Fitting a minibinder to a Thalassotalea helix-turn-helix protein

How do you cover a patch of oily and aromatic side chains while accommodating the charged groups around it? That is the problem posed by our target, a helix-turn-helix domain-containing protein from Thalassotalea. Our binder has 94 residues, with two helices joined by an acidic loop. Every structure and outcome here reflects a computer model's view of the interface rather than an experiment.

Here is the target: MDIQKPLQTLASLARGVDPISKQAFAKDSPYNHPEIIRDLFSCVDFINDQTKRVRLTPEQIKQKNIDKGLPMNCGMPWTPALKQNLAEQFRQGLSVKDLASKFERTNASITAELKRQGLINEGGLPPF

And here is the starting binder: MEEEEGEGEDDEEERRERLRKAIRQHKLFDKIMAVMMKLLMEIMEEREEEEDDDDDDDDDDDDKIDELMMKLARILLMFTLHFVEFLFYFLSNQ

Here is the predicted structure of the unmutated complex.
Amino acid sequence: MDIQKPLQTLASLARGVDPISKQAFAKDSPYNHPEIIRDLFSCVDFINDQTKRVRLTPEQIKQKNIDKGLPMNCGMPWTPALKQNLAEQFRQGLSVKDLASKFERTNASITAELKRQGLINEGGLPPF
Amino acid sequence: MEEEEGEGEDDEEERRERLRKAIRQHKLFDKIMAVMMKLLMEIMEEREEEEDDDDDDDDDDDDKIDELMMKLARILLMFTLHFVEFLFYFLSNQ
């Protein structure tokens, strides 16, 4: 996901600069309204913080999780291989707690993925 | 000779400049809309992925995302109203 160009456009607006002409907006322009400018800066700051998380390599994400005391793979995407492996081990009888430990994810993450695959219902029980 | 084809040309140049301004405003609005829609769509997609981790203690993150969505919506509304006003003025001055 590459949001750098959209973010640059938003940042230009926050500085009161027309992102197409590269010229500053007139002082009385609606694009220079102080509340809009403040909202634009707030949005840019928040998105930059979120983008820093997205830019991290898998190794950096894992290290950040370890530093926070979270399971190592917390927030990592489920690959098709991981989904299949989870389903196979669940069918072998491993509990959600065992699966969370083995996959280094939260119980909630394991439960959510099993629900998506149809292996458990909302109660956490196998459909049969 | 202060004549004055210049006057007719000034009117035509003013008309051309007004048209160029309208085109610039339209392009600016289109770019802003595209950027805002892209950001909103990506934020909603990211929120959907986090919902898959039920029972995570992330009320703080949800509140921040909701606040961001409200600010983006407010910005979008203000820019839309400005563009509508510009269009109304431009059409009235044809």

Each mutant is built on the current lead, and its mutations are carried forward only if it takes over. Mutated residues are always the binder's, and the partners they touch are the target's.

1. We begin in the loop, with glutamate in place of Asp52, which grazes the target's Ala108 and Arg116, and glutamine in place of Asp55, which has no regular partner. What this produces is essentially unaltered predicted binding. Glu52 forms a salt bridge with Arg116 and Gln55 meets Ala108, but contacts from a flexible loop may be worth little.

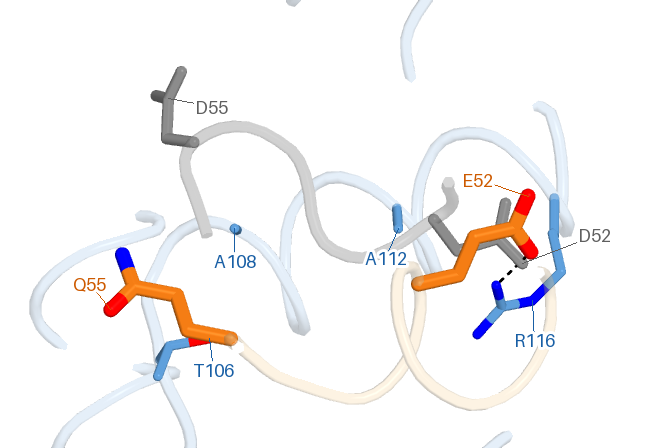
Glutamate in place of Asp52 and glutamine in place of Asp55, with old side chains gray, new ones orange, and target residues, including Ala108 and Arg116, blue. In every panel, a dashed line is a polar contact in that particular model; some don't hold up in repeat predictions, and the text doesn't count them.

2. In the second helix, we put arginine in place of Asp61, which pairs with the target's Arg53, and isoleucine in place of Leu68, which lies against Cys43 and Phe46. This mutant's predicted binding is stronger, and it becomes the current lead. The binder resettles, Ile68 keeps both partners, and Arg61 meets Phe46 and hydrogen-bonds to Gln50. Better packing may outweigh repulsion from Arg53, though either mutation could be responsible.

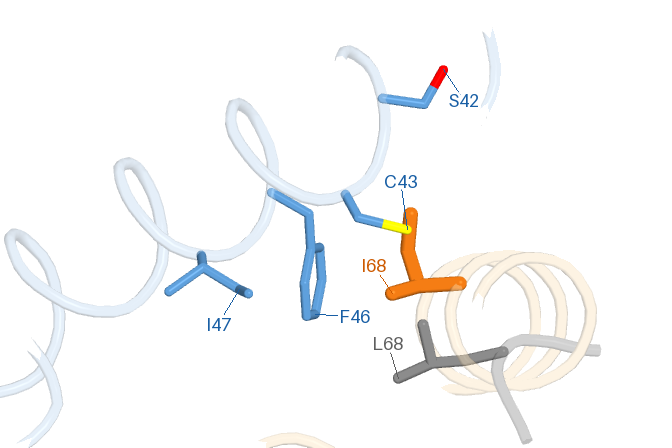
Isoleucine in place of Leu68, with target Ser42, Cys43, Phe46 and Ile47.

3. Now take arginine in place of first-helix Lys38, which rests on the target's Pro6, and glutamate in place of loop residue Asp54, which brushes Thr106. If we apply these, binding is expected to stay flat. Arg38 hydrogen-bonds to the backbone of Asp2 and Glu54 skims Ala108, apparently an even trade of peripheral contacts.

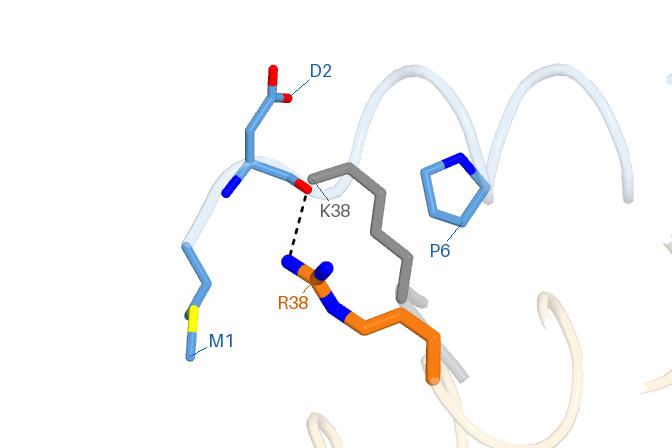
Arginine in place of Lys38, with target Met1, Asp2 and Pro6.

4. The second helix gets arginine in place of Lys64, which touches the target's Phe46, and methionine in place of Arg74, which bridges to Glu35 and Asp39. What results is much the same computed binding. Arg64 stays on Phe46, while Met74 loses hold of the target. The binder's Lys71 now pairs with Asp39, perhaps compensating.

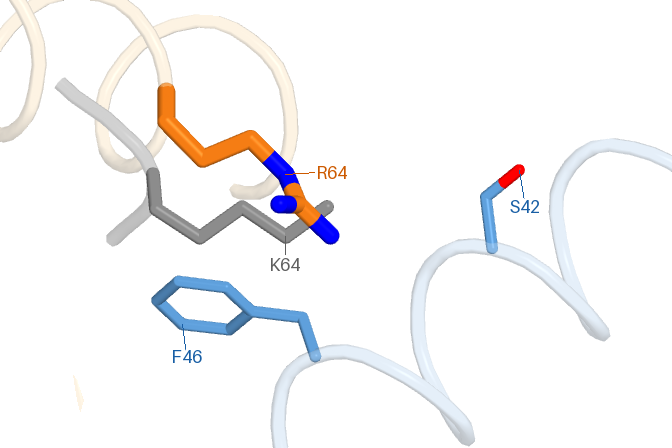
Arginine in place of Lys64, with target Ser42 and Phe46.

5. Methionine in place of Arg74 returns, now with alanine in place of Lys71, which touches the target's Asp39 and hydrogen-bonds to Ser42. Here modelled binding is weaker than the current lead's. The binder moves, Ala71 only grazes Cys43, and Met74 again finds no partner. With both positive charges gone, the acidic Asp39 probably goes unmatched.

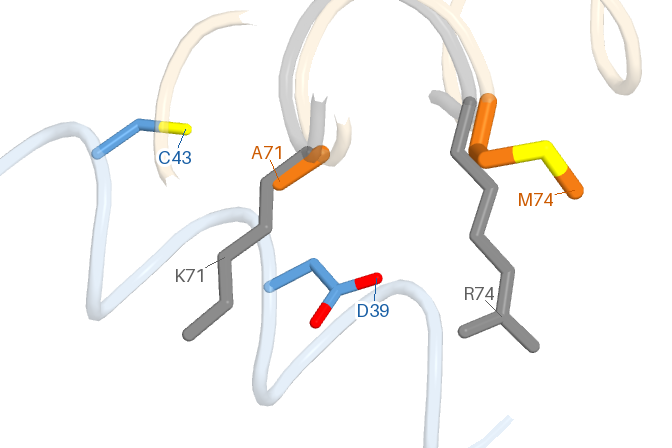
Alanine in place of Lys71 and methionine in place of Arg74, with target Asp39 and Cys43 and the old binder overlaid on the new pose.

6. Next come methionine in place of first-helix Ile43, against the target's Phe46, and tyrosine in place of second-helix Phe79, against Tyr31 and Ile36. With these applied, predicted binding goes up, giving us a new lead. Both side chains keep the same partners, so the contacts do not explain the gain.

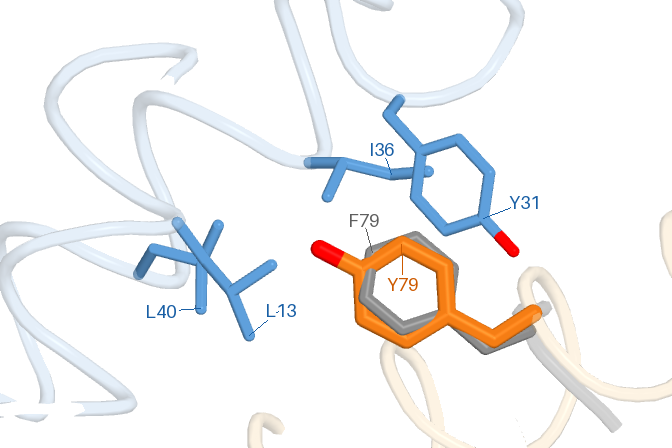
Tyrosine in place of Phe79, with target Leu13, Tyr31, Ile36 and Leu40.

7. We put tyrosine in place of first-helix Glu42, which touches the target's Ile3, and methionine in place of Glu51, unengaged in the loop. What this produces is tighter predicted binding, and the mutant takes the lead. Tyr42 spans Ile3, Ile47 and Gln50, while Met51 stays free. As the binder adjusts, its Met43 reaches the target's Ile47, and its Glu46 and Glu49 pair with Arg55. A ring plausibly suits those isoleucines better than a carboxylate, though the tyrosine is never tested alone.

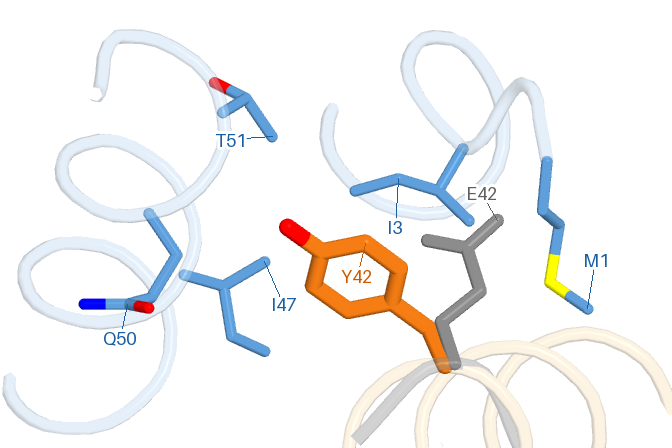
Tyrosine in place of Glu42, with target Ile3, Ile47 and Gln50 and the old binder overlaid on the new pose.

8. Consider lysine in place of first-helix Arg15, off the interface, and valine in place of second-helix Ile75, which contacts the target's Asp39 and Leu40. This mutant's computed binding is on par with the current lead's. Lys15 remains unengaged and Val75 touches Ile36 and Leu40, so a smaller branched side chain seems sufficient.

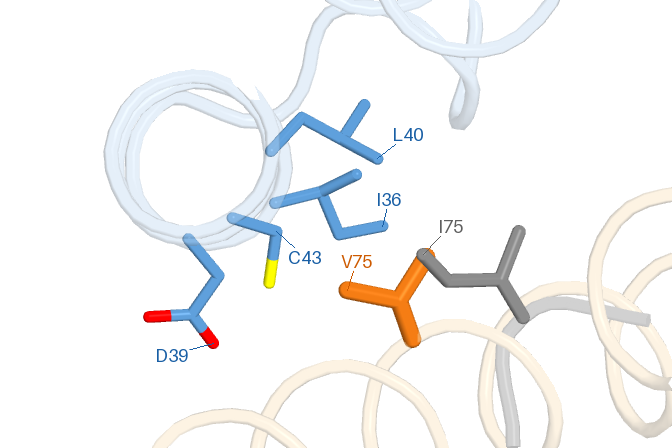
Valine in place of Ile75, with target Ile36, Asp39, Leu40 and Cys43.

9. Histidine goes in place of loop residue Asp53, which touches the target's Ala112 and pairs with Arg116, and valine in place of second-helix Leu72, which sits against Leu10 and Cys43. If we make both mutations, binding is predicted to go down. The binder slides, His53 meets Pro77, and Val72 scarcely reaches Cys43. The lost salt bridge, the shortened side chain or both could be responsible.

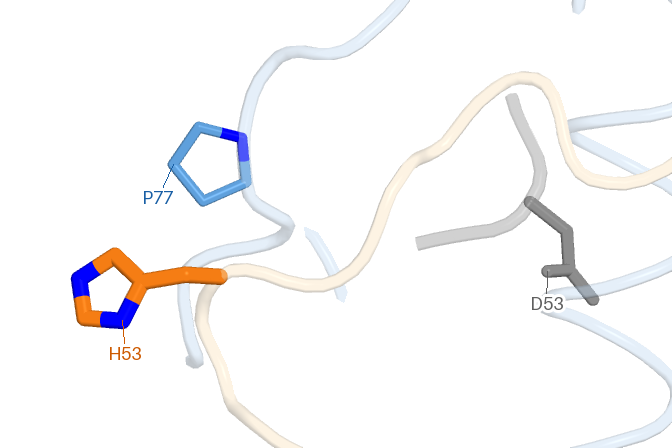
Histidine in place of Asp53, with target Pro77 and the old binder overlaid on the new pose.

10. Now we have histidine in place of first-helix Lys31, beside the target's Ile20, and alanine in place of Tyr79, against Tyr31 and Ile36. What they produce is roughly unchanged modelled binding. His31 keeps Ile20, adds Pro19 and hydrogen-bonds to Thr9, while Ala79 retains only Tyr31. The histidine, or the binder's Met78 newly meeting Pro30 and Tyr31, may offset the missing ring.

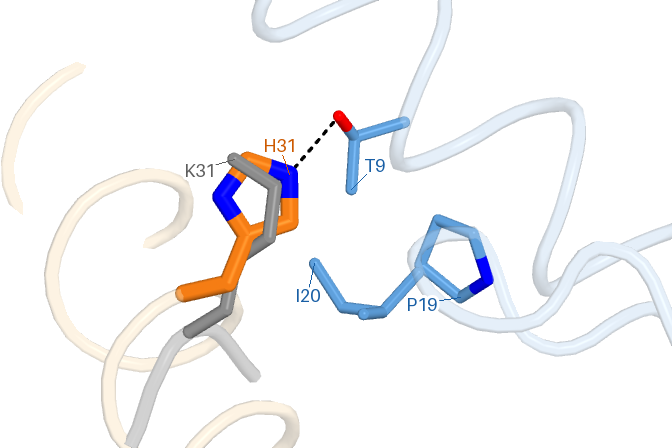
Histidine in place of Lys31, with target Thr9, Pro19 and Ile20.

11. We revisit glutamate in place of Asp52, which now hydrogen-bonds to the target's Gly75 backbone, adding leucine in place of second-helix Ile65, on Phe46. Predicted binding is comparable to the current lead's. Glu52 moves to Pro77, Trp78 and Ser109, and Leu65 keeps Phe46. Again, this loop position seems able to change partners at little cost.

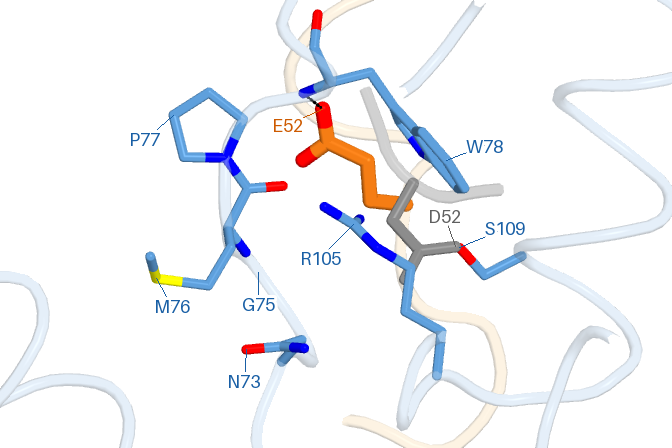
Glutamate in place of Asp52, with target Gly75, Pro77, Trp78 and Ser109.

12. Take tyrosine in place of first-helix Leu28, nestled among the target's Asp18, Pro19, Phe25 and Tyr31, with valine again in place of Leu72, against Leu10 and Cys43. Apply these, and computed binding falls sharply. The binder is displaced, Tyr28 touches only Ile20, and Val72 hardly meets Cys43. The loss exceeds that of mutant 9, which shares the valine, suggesting that tyrosine is too bulky for the leucine's niche.

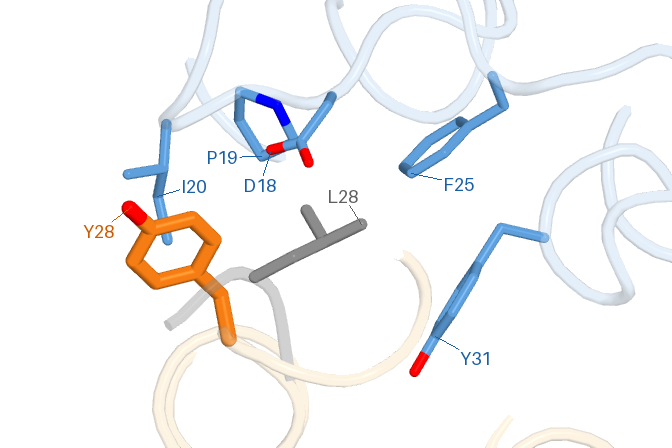
Tyrosine in place of Leu28, with target Asp18, Pro19, Ile20, Phe25 and Tyr31.

13. Leucine goes in place of both Ile68, on the target's Cys43 and Phe46, and Ile75, on Asp39 and Leu40. This mutant's predicted binding is weaker than the current lead's. The leucines keep those partners and add Ser42 and Ile36 respectively, but the binder's Tyr42, Lys71 and Leu72 let go of Gln50, Cys43 and Leu10. Altered branching may disturb the neighbouring packing.

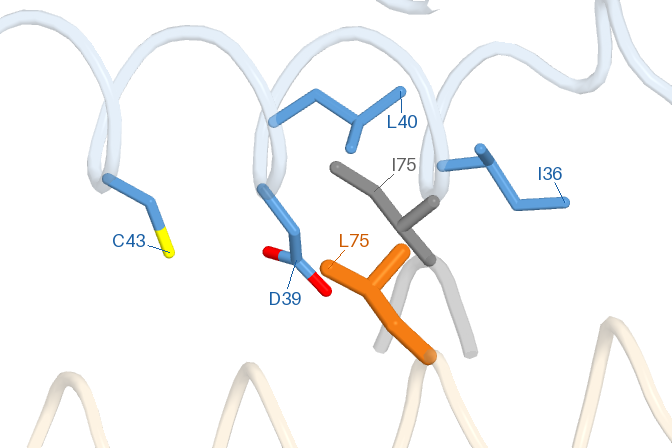
Leucine in place of Ile75, with target Ile36, Asp39, Leu40 and Cys43.

14. We try arginine in place of first-helix Glu45, which brushes the target's Met1, and aspartate in place of loop residue Glu49, which pairs with Arg55. What comes out is about the same predicted binding. Arg45 leans on Met1 and Asp49 preserves the salt bridge, where charge probably matters more than length.

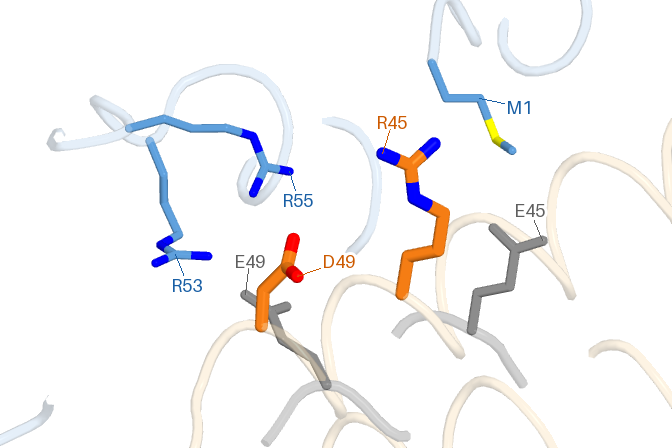
Aspartate in place of Glu49 and arginine in place of Glu45, with target Met1, Arg53 and Arg55.

15. Next are aspartate in place of Glu50, free in the loop, and tyrosine in place of Arg74, paired with the target's Asp39. Modelled binding is level with the current lead's. Asp50 stays free, and Tyr74 exchanges the salt bridge for contact with Ile36. As in mutant 4, the arginine seems dispensable while the binder keeps Lys71.

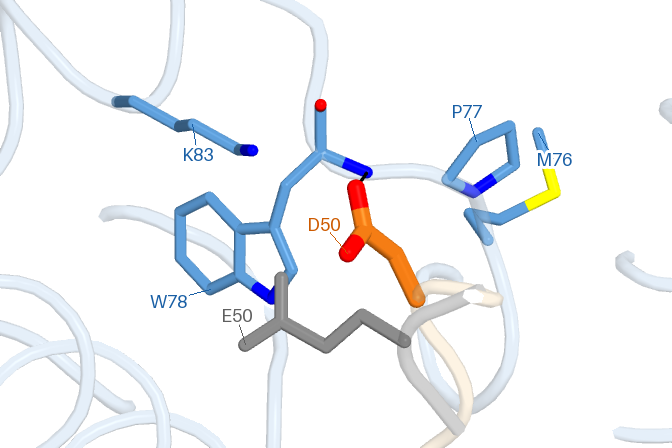
Aspartate in place of Glu50, with target Met76, Pro77, Trp78 and Lys83 and the old binder overlaid on the new pose.

16. The first helix gets tyrosine in place of Lys38, on the target's Pro6, and asparagine in place of Leu39, among Ile3, Pro6 and Leu10. With both applied, predicted binding drops steeply. The binder docks differently, with Tyr38 on Met1 and Asn39 keeping only Ile3. A polar amide in an oily patch is the likely cause, though the tyrosine may contribute.

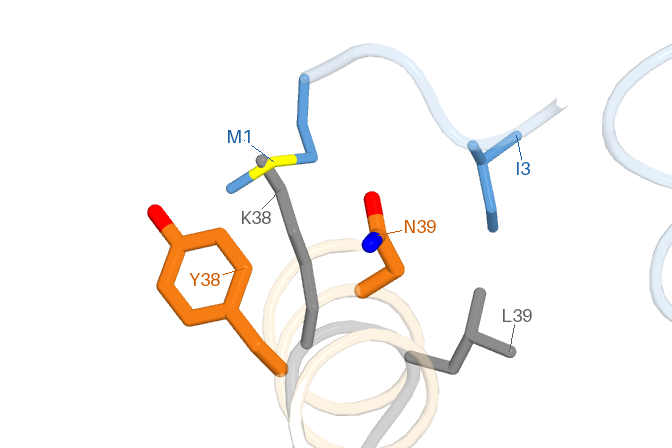
Asparagine in place of Leu39 and tyrosine in place of Lys38, with target Met1 and Ile3 and the old binder overlaid on the new pose.

17. On the same helix, we put methionine in place of Lys27, which skims the target's Ile20, and isoleucine in place of Val35, against Pro6 and Thr9. What this produces is essentially unaltered computed binding. Met27 settles against Ile20 and Ile35 also reaches Leu10, so there seems to be room for extra hydrophobic contact but little reward.

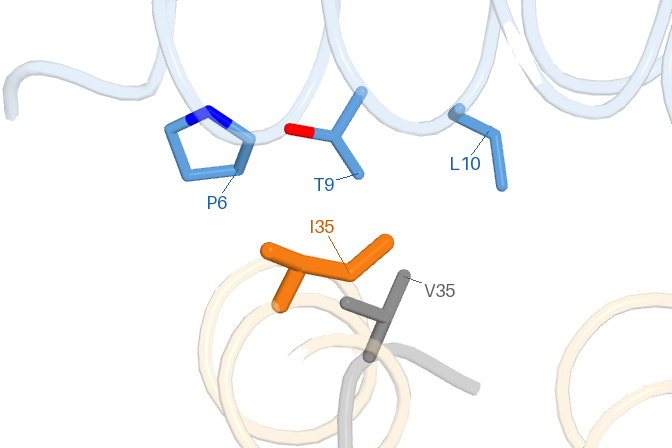
Isoleucine in place of Val35, with target Pro6, Thr9 and Leu10.

The best design overall is mutant 7, carrying Tyr42, Met43, Met51, Arg61, Ile68 and Tyr79. Its predicted binding is far better than the starting binder's, and its interface is modelled with confidence.

Here is its sequence: MEEEEGEGEDDEEERRERLRKAIRQHKLFDKIMAVMMKLLMYMMEEREEEMDDDDDDDDDRDDKIDEIMMKLARILLMYTLHFVEFLFYFLSNQ

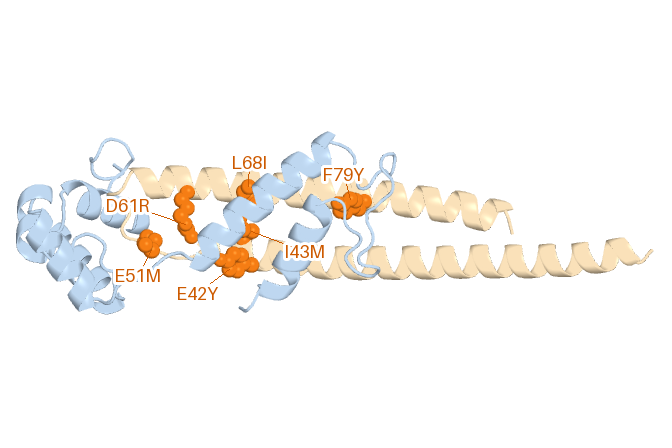
The final complex, with the target pale blue, the binder pale orange, and side chains that differ from the start as orange spheres.

So what does this target want? The predictions favor a hydrophobic face built on the binder's Leu28, Leu39 and Leu72, the first beside the target's Phe25 and Tyr31, the others around its Leu10. They also favor the binder's Tyr42, Met43, Arg61 and Ile68 around the target's Phe46, Ile47 and Gln50, although each arrives with a second mutation. Binder position 75 accepts isoleucine or valine, and position 79 can lose its ring, at least alongside histidine at 31.

At the edges, the predictions favor a positive side chain at binder position 71 or 74, facing the target's Asp39, and possibly acidic ones facing its Arg55 and Arg116. Judging from paired mutations, the things to avoid in the binder are a bulky ring at 28, a polar residue at 39, a shorter one at 72, leucine at both 68 and 75, and losing the charges at 71 and 74 together.